The target is an HpaII family restriction endonuclease from Microcystis.

Target sequence: MGIIDTKRDQHDNFSFSIKSKLGQPPTIFNAGRRTVFIYRIESNNNLDILKLKELKSATKILITIRGQCQIVFDELKTREFTNTFYRNLILIDDSMPIIVANLLLNAYSGENNKSIIKLHEKMTMDNPCGYELQNVGEIYERKIKNFLTDITLGLKASEDWKKDNTPNGFLVVTKNGEVLSYYLLDRKTFEDCLFTQTKLDVPSRTRHDYGTIYQEEGNYYIKLCLQVRFR

Starting minibinder: MRKVRNILDLPKGSKELPKVIKLVIKHVKKLFNVKAVEFPESSLRDIGDDDPDDDDPNDPDQIITYVLPLYLIPN

All structures and binding effects described here are predicted by computation; none has been measured.

## Variant 1: K3E, L8H, E16K

Do K3E, L8H and E16K together impair this binder's hold on the target?

Result: Yes, predicted binding is severely impaired, and the starting design remains our reference. There, the binder's K3 backbone hydrogen-bonds to target N13, its L8 rests against target I18, and its E16 hydrogen-bonds to target S20 and G23. The variant cannot be placed reliably, so we cannot tell which change matters.

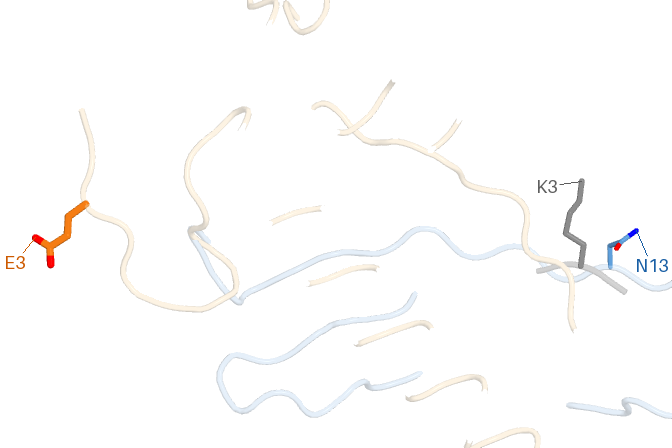
K3E near target N13, overlaid on the reference pose, with the old side chain gray, the new one orange and target residues blue. Only one of the repeated predictions is pictured each time, with dashes for its possible hydrogen bonds; a bond that most other predictions lack is treated as absent in the text.

## Variant 2: D54K

How does the loop edit D54K stack up against the reference?

Result: Roughly level in predicted binding, so it is not kept. Binder D54 only grazes target R33, and lysine only grazes target N30 and A31, while binder D53 settles against R33. Such marginal contact may explain why reversing the charge matters little.

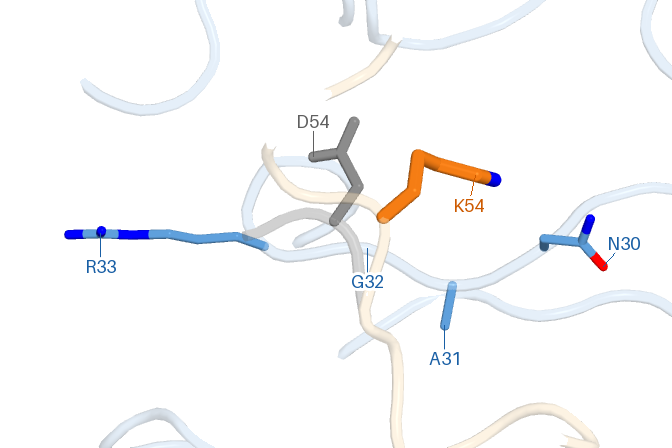
D54K beside target N30, A31, G32 and R33.

## Variant 3: R2K, L31F, D54L

Do R2K, L31F and D54L leave binding intact?

Result: No, modelled binding falls sharply. On the binder's first helix, L31 lies against target F16, whereas phenylalanine meets target Y183 in a shifted pose. Binder positions 2 and 54 stay peripheral. The bulkier ring is a plausible cause, but it is not tested alone.

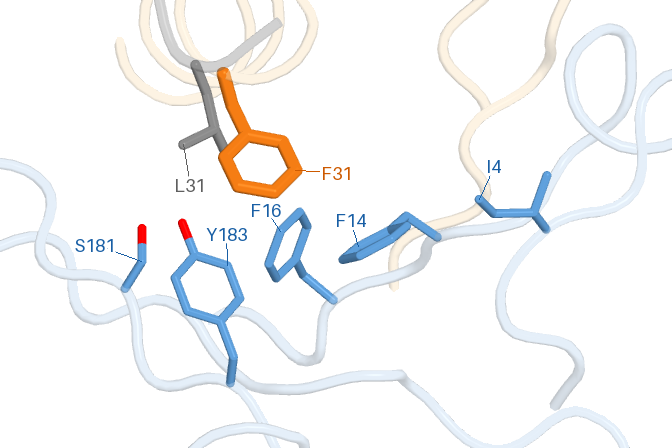
L31F among target F14, F16, S181 and Y183.

## Variant 4: L31E

How would L31E change the binder's engagement with the target?

Result: It strengthens predicted engagement and becomes the reference. Binder E31 both leans on target Y183 and hydrogen-bonds to it, while binder F32 takes over leucine's contact with target F16. A carboxylate suits a tyrosine hydroxyl, so the design probably gains a polar bond while keeping F16 covered.

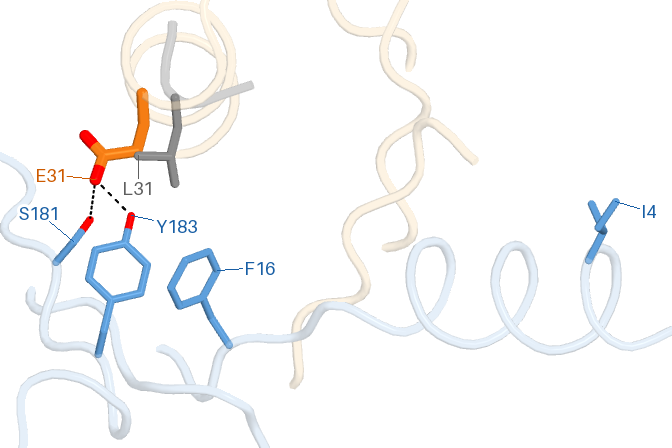
L31E with target I4, F16, S181 and Y183.

## Variant 5: I7K, R45K, Q62N

Do I7K, R45K and Q62N bring about stronger binding than the new reference?

Result: No, computed binding weakens greatly. Binder I7 pairs its backbone with target F16 and I18, as neighboring strands do in a sheet. With lysine, that pairing disappears and the binder sits differently. Binder positions 45 and 62 make no lasting contact before or after.

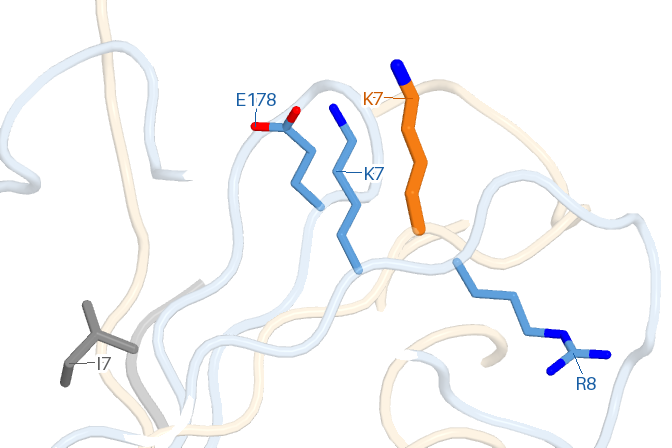
I7K with target K7, R8 and E178, the old binder overlaid on the new pose.

## Variant 6: I7K

Can you tell me whether binding gets worse or better with I7K alone?

Result: Much worse, the prediction says. This edit suffices to undo the pairing with target F16 and I18 and change the pose. Those bonds belong to the backbone, so isoleucine presumably helps indirectly: its branched, hydrophobic side chain favors a strand and may hold this one in place.

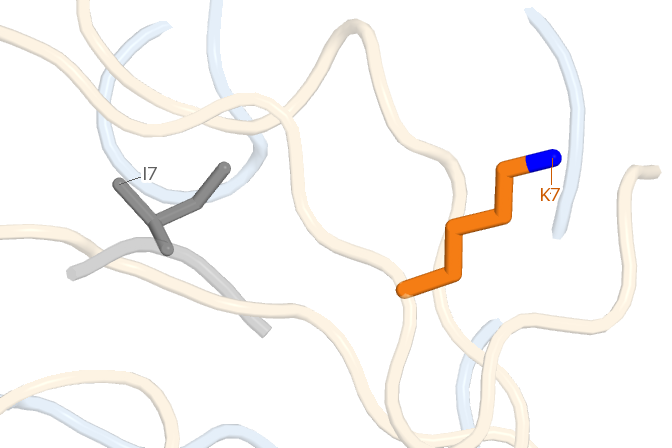
I7K, with the old binder overlaid on the new pose and no target residue near enough to draw.

## Variant 7: E16L, I47N, D59Q

Do E16L, I47N and D59Q impair binding?

Result: Yes, predicted binding is impaired. Leucine at binder position 16 still touches target L22 but cannot make glutamate's hydrogen bonds to target S20 and G23. Binder position 47 has no stable contact, and 59 only brushes the target. The lost bonds may contribute, though I47N could also disturb the binder's own fold.

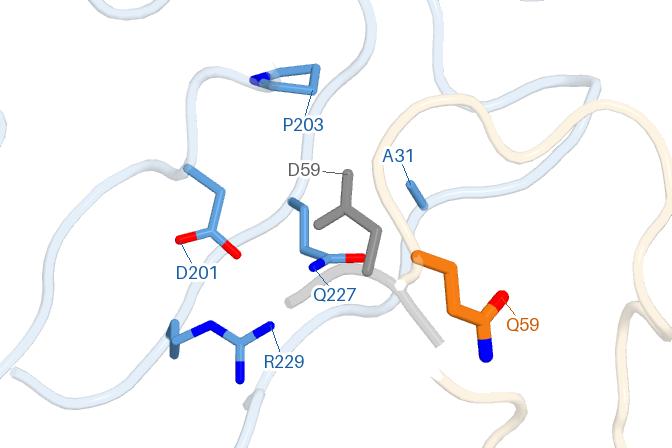
D59Q near target A31, P203, Q227 and R229.

## Variant 8: R5A, D53N, D54S

How does a variant with R5A, D53N and D54S compare with the reference?

Result: About level in modelled binding, and it is not adopted. Binder A5 retains arginine's backbone bonds to target F14 and F16, suggesting that the long side chain is dispensable. In the binder's loop, N53 meets target R33 and S54 stays free.

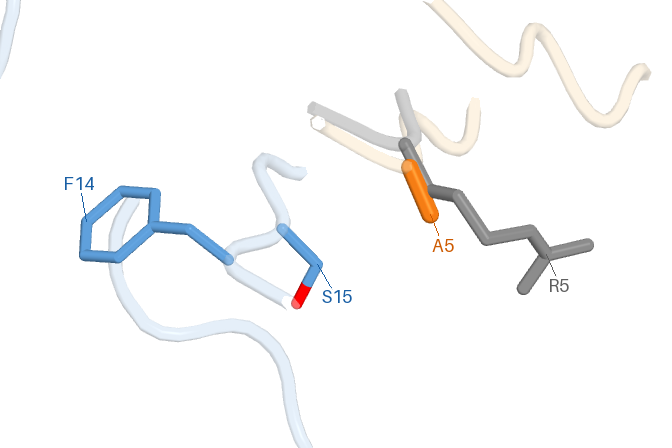
R5A beside target F14 and S15.

## Variant 9: R2K, K19F, H27N

Is binding left intact by R2K, K19F and H27N?

Result: No, it is predicted to suffer badly. In the reference, binder H27 nestles against target L171 and V179 and hydrogen-bonds to S181 and the V179 backbone. Binder K19 touches target L22, while binder R2 is peripheral. Asparagine may be too small to replace the histidine ring, but no dependable pose emerges and the edits are not separated.

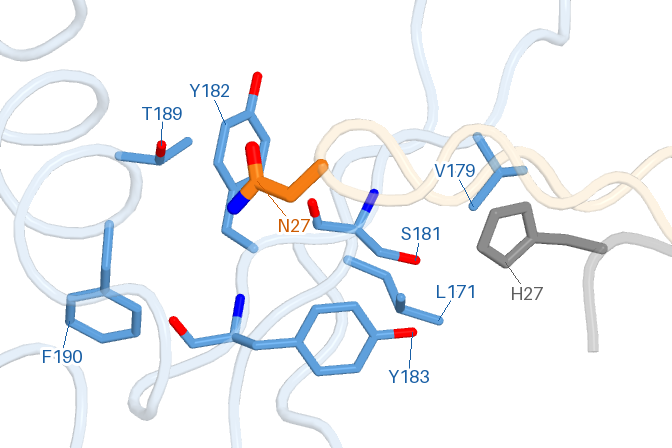
H27N overlaid on the reference pose, near target L171, V179 and S181.

## Variant 10: E16D

What would E16D do to engagement with the target?

Result: Computed engagement is essentially unchanged, and the reference stands. The shorter aspartate keeps contact with target L22 but loses the bonds to target S20 and G23. New contacts may compensate: binder D9 forms a salt bridge with target K19, and binder D61 engages target Q227 and R229.

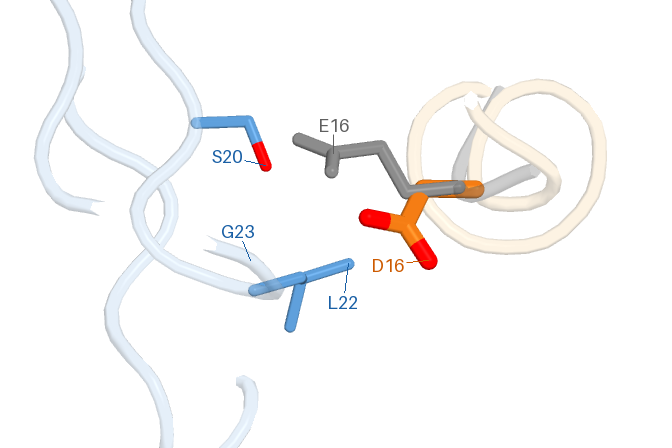
E16D beside target S20, L22 and G23.

## Variant 11: E31K, D51G, D56A

Do E31K, D51G and D56A produce stronger binding?

Result: No, predicted binding is far weaker. Binder K31 still lies against target Y183 but loses the hydrogen bond, and binder V4 leaves target F16. The replaced loop aspartates have little direct contact. This fits a preference for glutamate at 31, although the loop edits may share the blame.

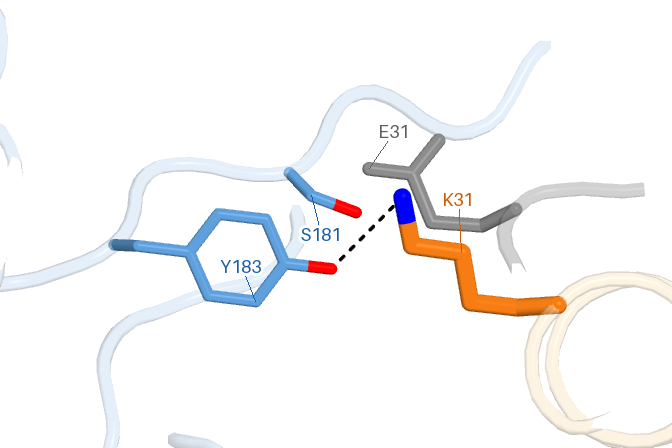
E31K next to target S181 and Y183.

## Variant 12: N6Y, F32V, D51E

Would you expect worse or better binding with N6Y, F32V and D51E?

Result: Worse, by prediction. Binder Y6 reaches beyond target I18 to F16 and L171. However, the small valine gives up binder F32's contacts with target F14 and F16, and binder E31 no longer rests on target Y183. Binder position 51 loses only a faint contact. The lost packing plausibly outweighs anything tyrosine adds.

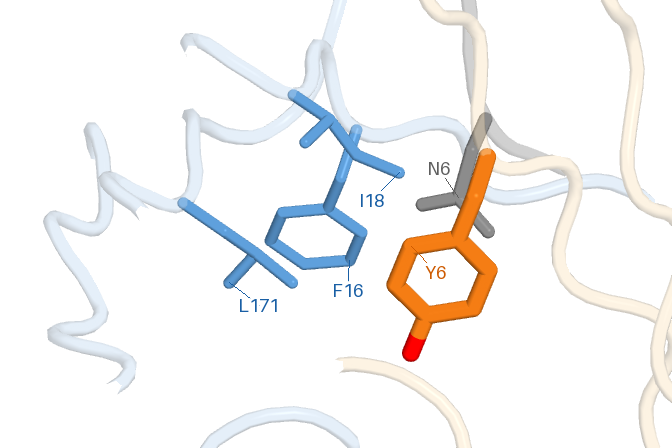
N6Y with target F16, I18 and L171.

## Variant 13: V20M

Does the helix edit V20M impair binding?

Result: Yes, modelled binding is heavily impaired. Binder V20 just skims target I18, S20, L22 and V173, and methionine presses against them all. The pose shifts, and binder V24 loses target L171, despite new contacts elsewhere. The longer side chain may wedge the helix out of position, so more contact need not mean a better fit.

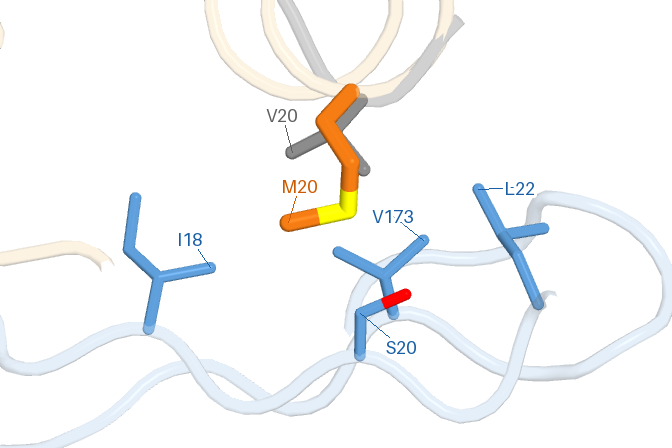
V20M among target I18, S20, L22 and V173.

## Variant 14: D53S

Where does D53S stand against the reference?

Result: Roughly level in predicted binding, and it is not carried forward. Binder D53 hardly reaches target G32, and serine makes no persistent contact, so there seems little to lose here.

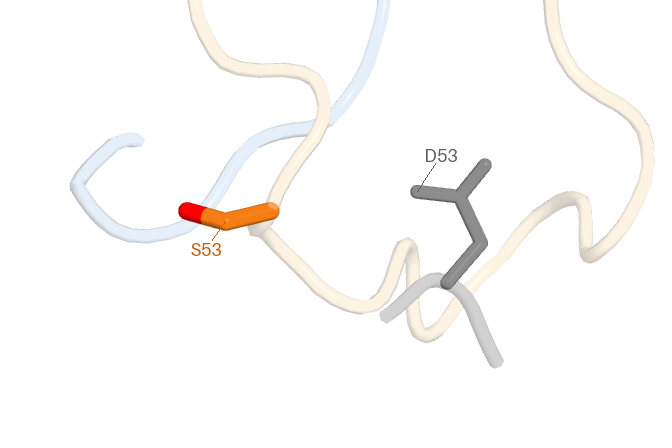
D53S, with the old binder overlaid on the new pose and no target residue within drawing range.

## Variant 15: N6I, L23K, N58D

Does binding survive N6I, L23K and N58D intact?

Result: No, computed binding drops steeply. Binder I6 adds target F16 to its I18 contact, binder K23 meets target G177 as leucine does, and binder D58 edges toward target P203, S204 and R205. Binder E16 loses its bond to target S20, but these contacts do not readily explain so large a fall.

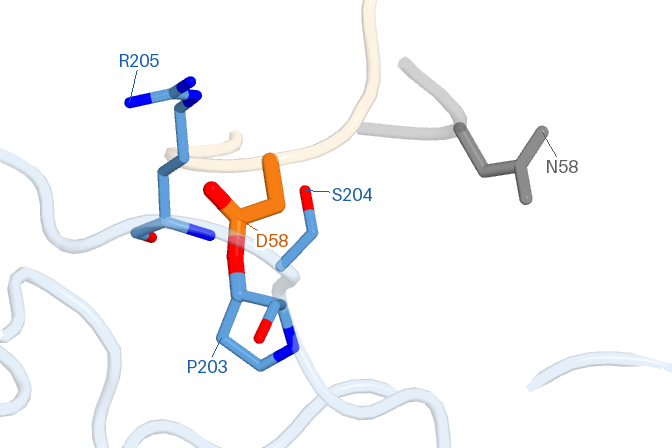
N58D near target P203, S204 and R205, the old binder overlaid on the new pose.

## Variant 16: R2Q, Q62N, L68F

How would R2Q, Q62N and L68F change engagement?

Result: They strengthen predicted engagement, and all join L31E in the reference. Binder F68 sits against target I18, which leucine scarcely reaches. Binder N62 hydrogen-bonds to target R207, where glutamine has no stable partner, and binder Q2 stays peripheral. Binder D9 also pairs with target K19, and binder D59 meets R207. Fuller hydrophobic packing and a better anchored loop may both help, but no edit can be credited alone.

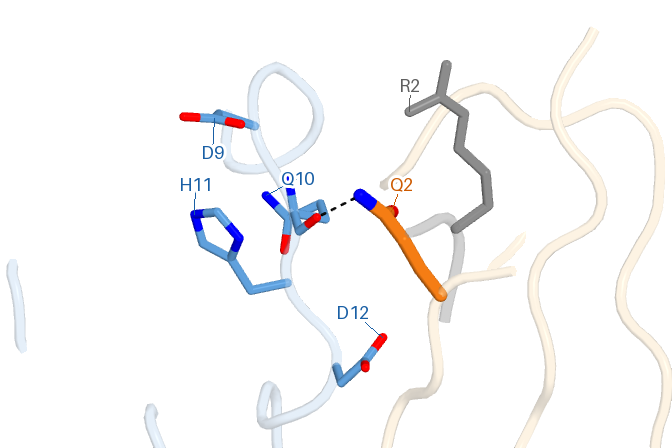
R2Q near target D9, Q10, H11 and D12.

## Variant 17: E16D

On this reference, does E16D bring about stronger binding?

Result: No; predicted binding about matches the reference, which keeps E16. Aspartate again holds target L22 and loses the bonds to S20 and G23, while binder D61 gains one to target Q227. Glutamate's hydrogen bonds appear replaceable.

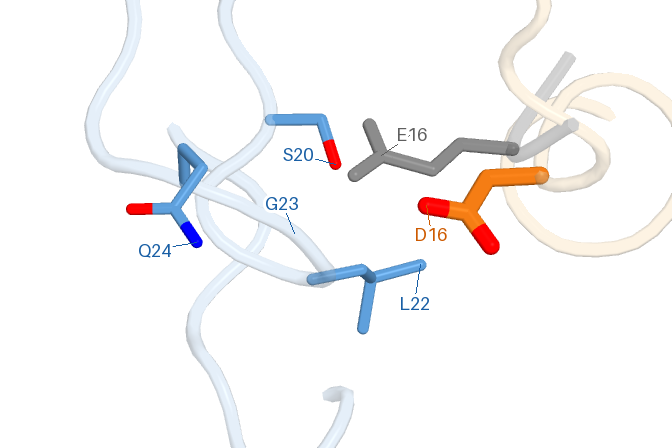
E16D with target S20, L22, G23 and Q24.

## What does this target want?

The best design carries R2Q, L31E, Q62N and L68F, and is predicted to bind far better than the start.

Its sequence: MQKVRNILDLPKGSKELPKVIKLVIKHVKKEFNVKAVEFPESSLRDIGDDDPDDDDPNDPDNIITYVFPLYLIPN

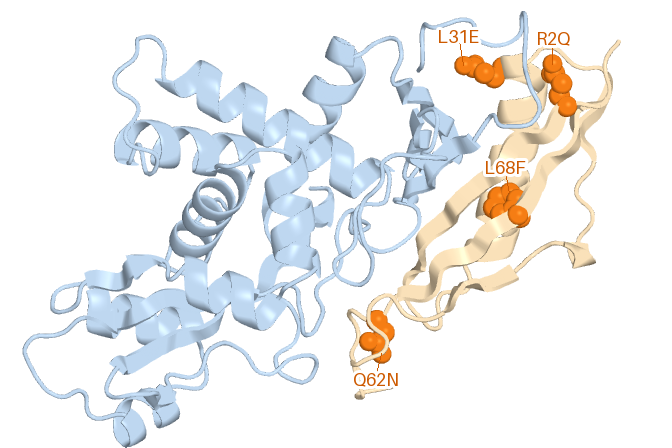
The final complex, with the target pale blue, the binder pale orange and side chains changed from the start as orange spheres.

The predictions favor a binder strand whose positions 5 and 7 pair with the backbone of target F14, F16 and I18. Position 5 tolerates alanine, while 7 favors isoleucine over lysine. Around this pairing, hydrophobic binder residues V4, L8, V24, F32 and F68 cover the same target residues.

On the binder's helix, they favor compact valine at 20, histidine at 27 against target L171, V179 and S181, and glutamate at 31 for target Y183. Position 16 accepts either acidic residue. In the binder's loop, D59, D61 and N62 offer acidic or polar partners to target R207 and R229, while 53 and 54 tolerate several polar replacements.

The clearest predicted liabilities are lysine at binder position 7 and methionine at 20. Replacing H27, shrinking F32, or putting lysine or phenylalanine at 31 also looks unfavorable, though that evidence comes only from combined edits.